# Side-chain changes in a minibinder against archaeal 6-pyruvoyl-tetrahydropterin synthase

Target, 6-pyruvoyl-tetrahydropterin synthase from Archaea: MSTLEIDGGYAGIRFSACHFIPQHEKCSRLHGHSYIVRLRLEGEIGENGMIMDFVVLKKKLKEMIDEMDHAVLLPARSEIVKITAEEDSVLVDNCGKKYMFPRMDVRMLDVPTTTAEEMSKMMAEKLVNEIKIPENVRSLSVGLDEERGQTAWYTVVLQ

Starting binder: GLSQNMFIYYSEKSARLVRRAERNAGSDEAVRDLREAAAILKVLFKEVAEGKHSLKTILYFFR

A model of the two together, with the target as the first chain:
Amino acid sequence: MSTLEIDGGYAGIRFSACHFIPQHEKCSRLHGHSYIVRLRLEGEIGENGMIMDFVVLKKKLKEMIDEMDHAVLLPARSEIVKITAEEDSVLVDNCGKKYMFPRMDVRMLDVPTTTAEEMSKMMAEKLVNEIKIPENVRSLSVGLDEERGQTAWYTVVLQ
Amino acid sequence: GLSQNMFIYYSEKSARLVRRAERNAGSDEAVRDLREAAAILKVLFKEVAEGKHSLKTILYFFR
């Protein structure tokens, strides 16, 4: 069993975004992170000498994070955060805290909350659904750092 | 029915898929994106026809 890893901290797979976590003492305030994305594949070395092509993986990761870069991230599946669209604006009510953002600044994510754990899960599931993963790959994991030294990992078992 | 958040999410997602298909016109990926966008829009238009959500919300993201 071999492991292939992309460390976004060194590979430049990073994005800036802001968000909040409802009903958290400090994190319920709007705040931002410089997120670092990590990717790990475990499997057997294929007949071409690779687990999977790094170029393909980096390209897909970059495309995915570009959709979140420089955005306000909002949890589409939240039952707490209420979101309304009006013409060129998105209106947000977070437990009585009210915001209005230009719609182009907002990225809604298919998550119940924008924690690193939920975001890494969403990203891992999106990758396995959108790229053709070779049959020799047994698992794919996404790690997401909100700060240096703190990584939330989510693993999809393939085989 | 869809919650208001999820209606907005899918309105924005369908618009993104159409724009991505336009950028990649002629590819298999564009065909897949358009099919997904069309499936989403059918659900959204049904919600609008049933009076649950506003057509304007969809249109805001396609502008």

All structures and effects described here come from computational prediction, and binding has not been measured.

## Q4->W

Applied to the starting binder, Q4->W is predicted to be detrimental to binding the target. In binder helix 1, Q4 hydrogen-bonds to target strand residue T84 and to the backbone of I83. The tryptophan candidate cannot be placed reliably on the target, perhaps because a bulky ring fits this polar contact poorly. The starting binder remains the parent, the design that receives the next change.

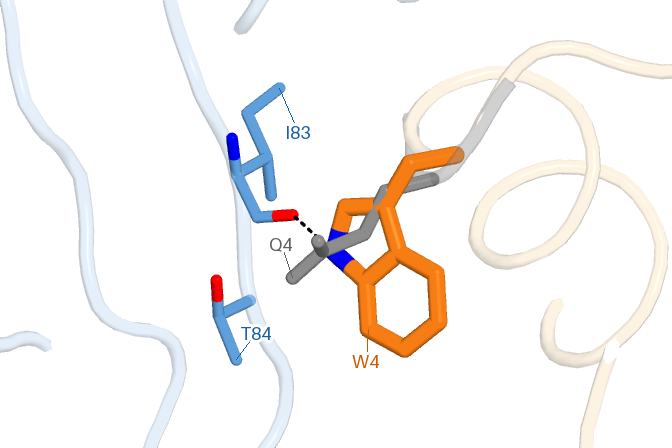
Q4->W beside target I83 and T84, with the old side chain in gray, the new one in orange and target residues in blue. The close-ups each come from a single predicted structure, whose polar contacts are dashed; the discussion ignores those that don't recur across predictions.

## Y9->V

Y9->V gives a much worse binder in the prediction. The Y9 ring, also in helix 1, lies against target A76, M108, L109 and D110. With valine, the model finds no dependable binding position. A short, branched side chain probably cannot cover this broad patch, and it is also less favorable in a helix.

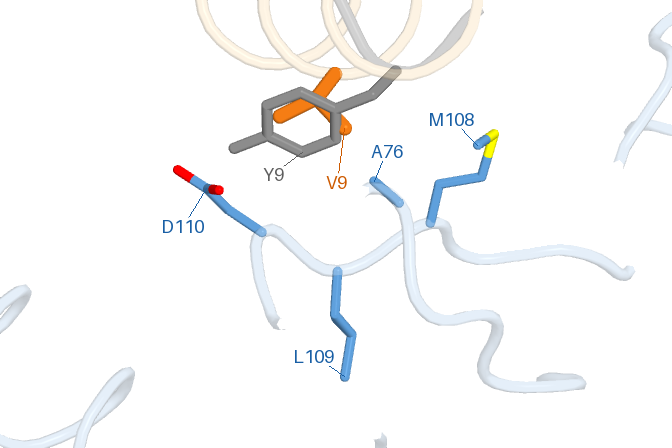
Y9->V with target A76, M108, L109 and D110.

## E12->D

The E12->D change seems to do little to predicted binding. E12 in helix 1 forms a salt bridge with target R107, whereas the shorter aspartate rests against M108. Elsewhere, binder R63 gains bonds to target E87 and D88, and binder F61 a backbone hydrogen bond to R103. The salt bridge may be dispensable, or these gains may offset its loss. The change is not retained.

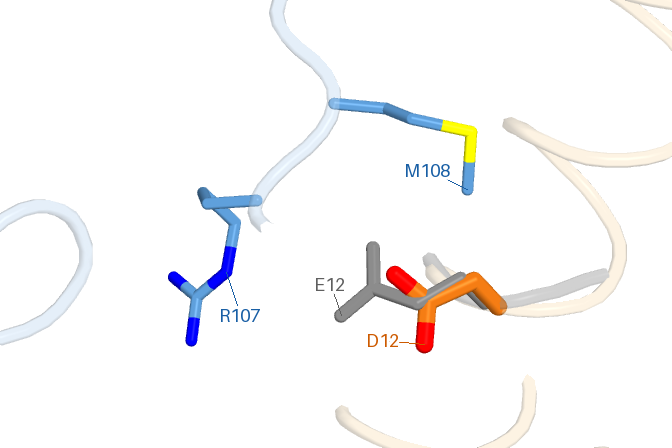
E12->D with target R107 and M108.

## K42->E

Here K42->E raises predicted binding. Position 42 lies in binder helix 2 and makes no lasting contact with the target as either residue, so contacts do not explain the gain. An indirect effect of the charge reversal on the binder's fold or overall charge is possible. This candidate becomes the parent.

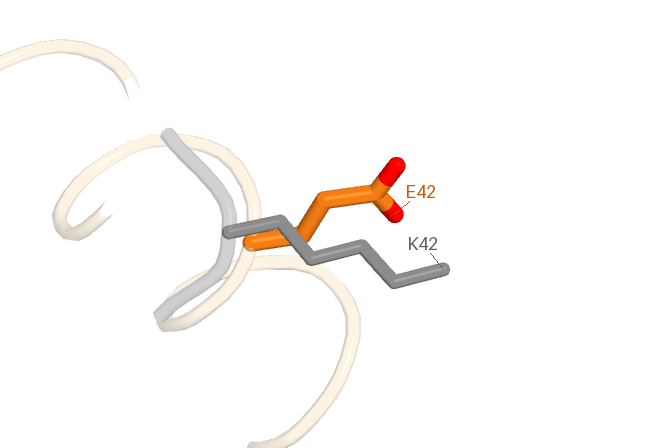
K42->E, with no target residue near enough to be drawn.

## R16->H

With R16->H, the predicted affinity of the binder for the target falls. R16 in helix 1 forms a salt bridge with target helix residue E67 and lies along R107, despite their shared charge. Histidine touches and hydrogen-bonds to E67 but leaves R107, and the bridge from binder E12 to R107 also disappears. Arginine's reach may matter more than relief from repulsion.

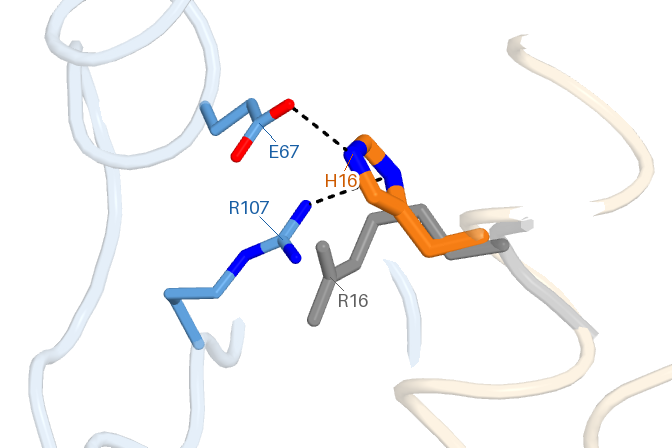
R16->H with target E67 and R107.

## N5->L, Y9->K and R63->Y

Applied together, N5->L, Y9->K and R63->Y are predicted to be highly detrimental to binding. In the parent, N5 in helix 1 sits against target A76 and I83 and hydrogen-bonds to the backbone of S78, V81 and I83. Y9 covers the M108 patch, and the terminal R63 pairs with target E87 and D88.

The candidate has no well-defined placement. Leucine cannot make the side-chain hydrogen bonds, lysine lacks the ring and tyrosine lacks the charge, but their separate costs are unknown.

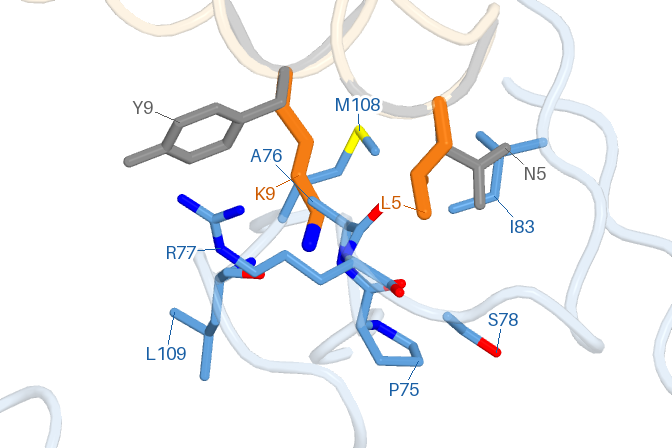
N5->L and Y9->K laid onto the parent's pose, with target P75, A76, R77, S78, I83, M108 and L109.

## Q4->I, R16->K and R63->H

Q4->I, R16->K and R63->H yield a far worse predicted binder, whose position on the target is uncertain. In this parent, Q4 only grazes target I83 and T84, while R16 pairs with E67, and R63 with E87 and D88. Lysine keeps the charge without arginine's broad hydrogen-bonding group, and histidine is mostly uncharged. Weaker ion pairing is plausible, although no single change can be blamed.

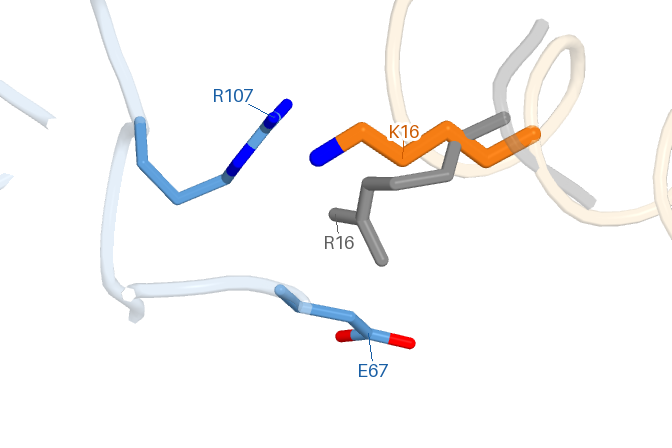
R16->K with target E67 and R107.

## Y9->D, Y60->Q and F61->P

The combination of Y9->D, Y60->Q and F61->P seems to hurt predicted binding severely, and no reliable complex emerges. It removes the Y9 ring along with those of binder helix 3, where Y60 lies against target A85, E86 and E87, and F61 against A85 and R103. Aspartate would also bring a negative charge near target D110, and proline may distort the helix. Any of these could contribute.

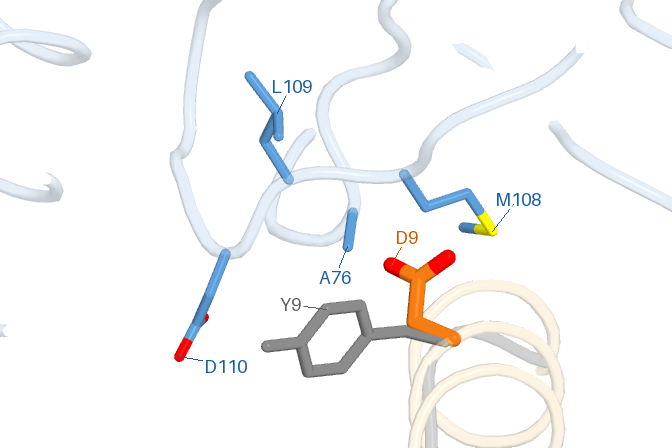
Y9->D laid onto the parent's pose, with target A76, M108, L109 and D110.

## Y60->L

Here Y60->L raises modelled binding. Like tyrosine, leucine contacts target A85, E86 and E87 and keeps a backbone hydrogen bond to R103, so the ring and hydroxyl appear unnecessary. Binder R19 also loses a close approach to the similarly charged R103. A neater fit or reduced repulsion could explain the gain. The new parent carries K42->E and Y60->L.

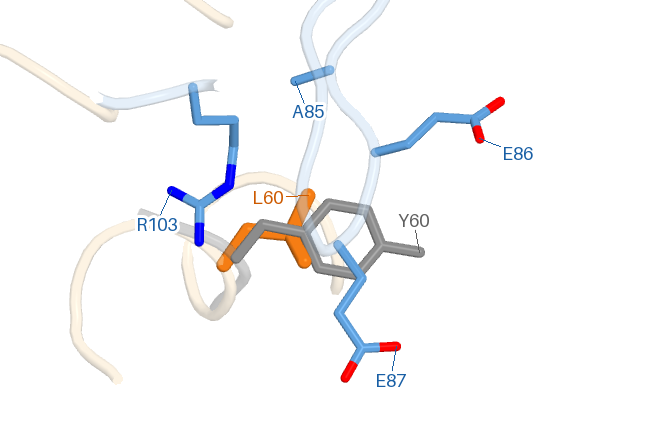
Y60->L with target A85, E86, E87 and R103.

## Y9->M, E12->D and F61->N

With Y9->M, E12->D and F61->N, the computed affinity falls. M9 keeps target A76, M108 and D110 but loses L109, D12 pairs with R103 instead of R107, and N61 leaves A85 and only brushes R103. Binder I8 loses M108, and L60 loses A85 and E86.

New bonds from binder K56 to target E87 and from binder T57 to R103 apparently do not make up for the thinner packing. E12->D was neutral on an earlier parent, which points tentatively to the loss of the rings.

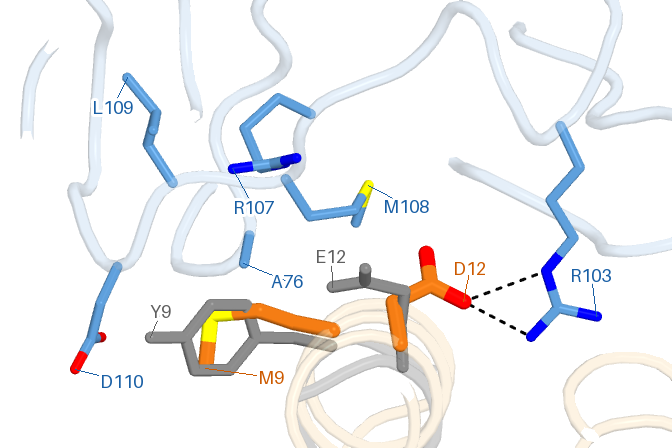
Y9->M and E12->D with target A76, R103, R107, M108, L109 and D110.

## Q4->E, E12->Q and A38->K

Applied to this parent, Q4->E, E12->Q and A38->K are predicted to be roughly neutral for binding. Position 4 skims target I83 before and after, and position 38 in helix 2 has no persistent target contact. Q12 gives up the R107 salt bridge, lying against that residue and hydrogen-bonding to the backbone of V106 and M108.

Binder L60 gains contact with target R103, while binder R16 approaches the positive target K126. These gains and losses may cancel, and the parent is unchanged.

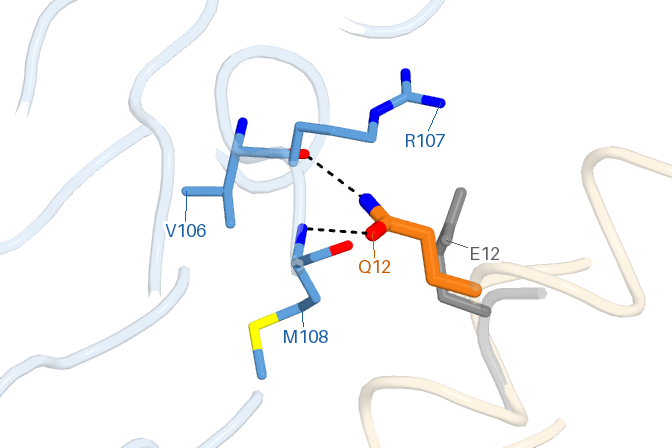
E12->Q with target V106, R107 and M108.

## E12->R

E12->R makes a worse binder, according to the model. Arginine hydrogen-bonds to the backbone of target V106, but it replaces the salt bridge to R107 with a meeting of positive charges. Binder R20 also moves near target K60. Since aspartate was tolerated without that bridge, repulsion is the likelier cause.

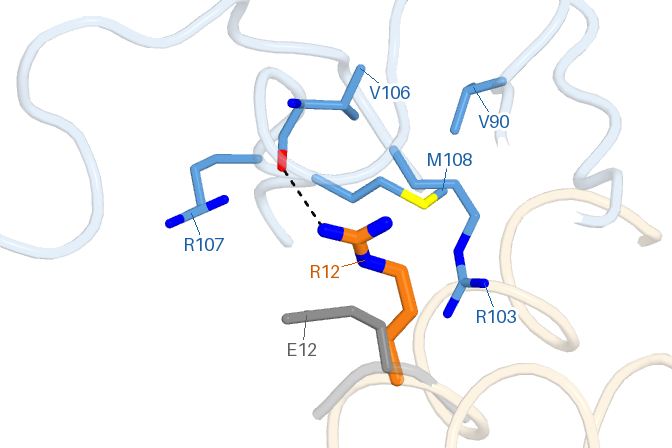
E12->R with target V90, R103, V106, R107 and M108.

## M6->A

The M6->A change seems to hurt predicted binding. M6 extends from helix 1 onto target loop residues A76 and R77, whereas alanine makes only marginal contact with A76. Methionine's length probably provides useful nonpolar coverage of this loop.

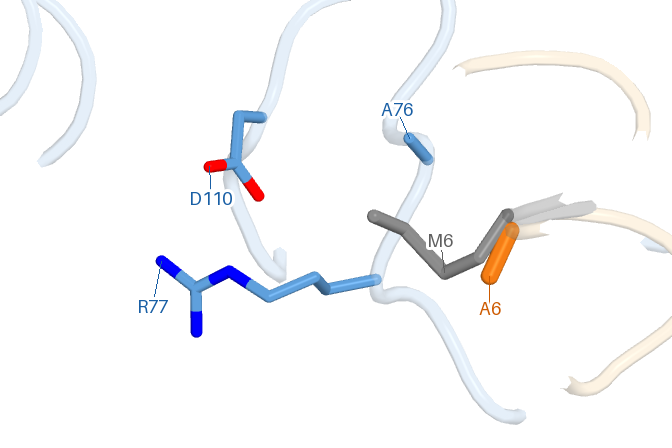
M6->A with target A76, R77 and D110.

## N5->R, I8->L and L60->E

Here N5->R, I8->L and L60->E sharply lower predicted binding, leaving the binder without a settled position. Arginine is much longer than the N5 side chain that bonds to the target backbone. Leucine changes the shape of I8, which fits against target I83, T84, A85 and M108. Glutamate at 60 would face the acidic target E86 and E87. Each is a plausible liability, and this candidate does not separate them.

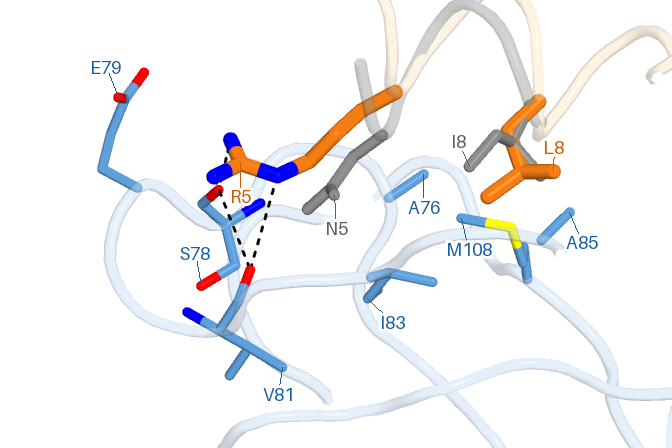
N5->R and I8->L with target A76, S78, E79, V81, I83, A85 and M108.

## I8->F

With I8->F, the expected affinity falls steeply. Phenylalanine in helix 1 keeps the contacts with target I83, T84, A85 and M108 and reaches V90 as well, but binder F61 loses A85. The larger ring may crowd the site and displace helix 3. Touching more of the target does not ensure a better fit.

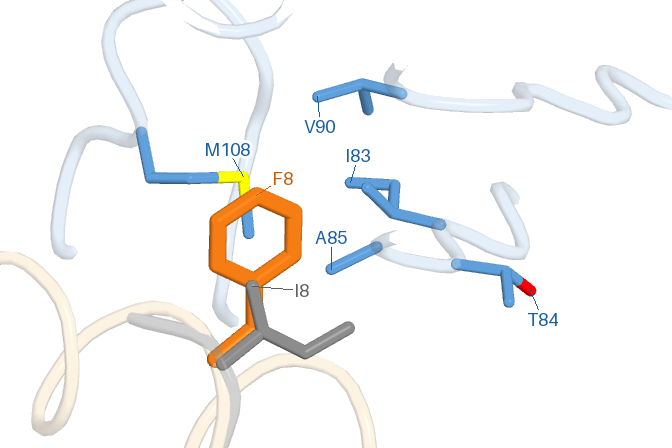
I8->F with target I83, T84, A85, V90 and M108.

## L60->G

Applied to this binder, L60->G is predicted to be detrimental to binding. Glycine loses target A85 and E86 and retains only faint contact with E87 and R103. Binder F61 also leaves A85, while binder T57 gains a backbone hydrogen bond to R103. Helix 3 probably needs a side chain here for packing, and glycine may also loosen it.

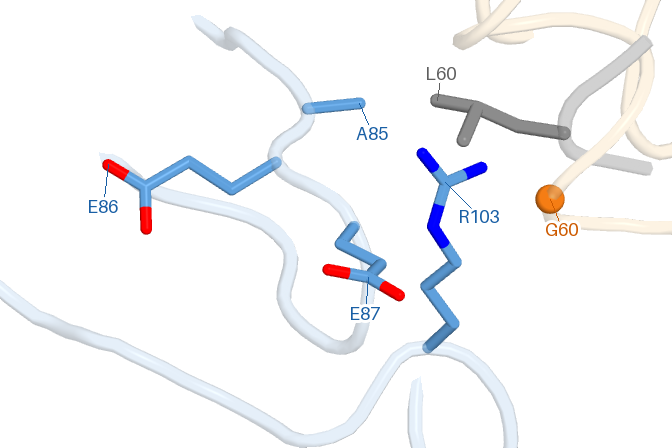
L60->G with target A85, E86, E87 and R103.

## Q4->E, E12->Q and L34->Y

Q4->E, E12->Q and L34->Y produce a better predicted binder. Position 4 remains in marginal contact with target I83, and position 34 in helix 2 has no sustained target contact. Q12 again trades the R107 salt bridge for hydrogen bonds to the backbone of V106 and M108, this time lying against both R107 and M108. Binder L60 gains contact with target R103.

Q4->E and E12->Q were neutral alongside A38->K, so the helix 2 changes may matter indirectly, but the contacts do not settle the credit. All three changes are carried into the new parent.

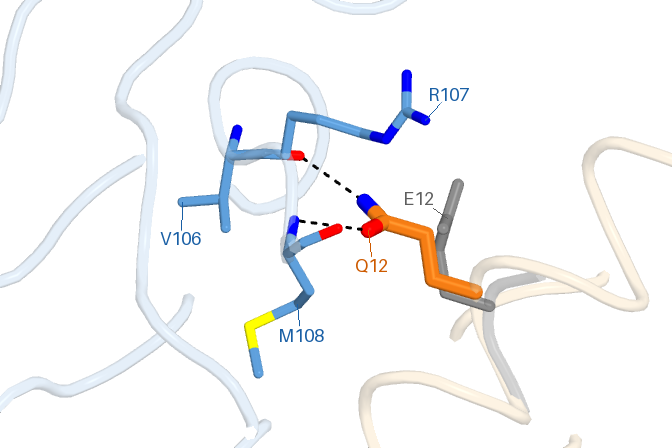
E12->Q with target V106, R107 and M108.

## N5->Q

The N5->Q change seems to hurt binding in the model. Glutamine keeps the hydrogen bonds to the backbone of target S78, V81 and I83, adds one to A76, and shifts its packing from A76 and I83 to K82 and I83. In helix 3, binder L60 trades target E86 for D88, and F61 loses A85 and R103. The extra methylene may shift the whole binder, so the parent keeps N5.

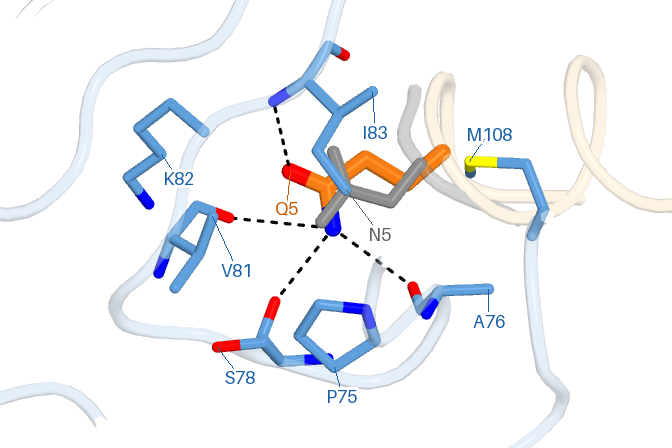
N5->Q with target P75, A76, S78, V81, K82, I83 and M108.

## The resulting design and the target's preferences

The best design carries Q4->E, E12->Q, L34->Y, K42->E and Y60->L. It is predicted to bind far better than the starting binder, with a well-defined interface.

Final binder: GLSENMFIYYSQKSARLVRRAERNAGSDEAVRDYREAAAILEVLFKEVAEGKHSLKTILLFFR

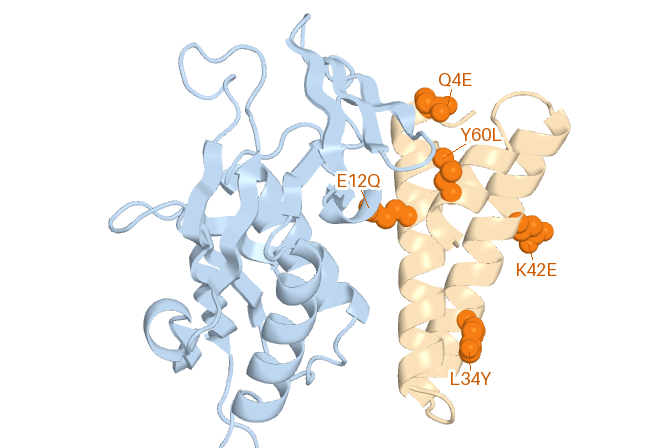
The final complex, with the target in pale blue, the binder in pale orange and side chains that differ from the start as orange spheres.

The predictions favor a closely fitted helix 1. Binder position 5 suits asparagine, a short amide that bonds to the backbone of target S78, V81 and I83. Position 6 favors a long nonpolar side chain over target A76 and R77, position 8 isoleucine against I83 to A85 and M108, and position 9 a broad ring over A76 and M108 to D110. Position 12 accepts an acid or a neutral amide near target R107. Arginine is preferred to histidine at 16, although in the final design binder R20 supplies the salt bridge to target E67.

In helix 3, the predictions favor leucine at 60 against target A85 to E87 and R103. The best design also keeps F61 against A85 and R103, and R63 paired with E87, though neither was changed alone. Helix 2 can influence the outcome without steady target contact.

The predictions argue against bulky rings at binder positions 4 and 8, a longer side chain at 5, small residues at 6, 9 and 60, and a positive charge at 12.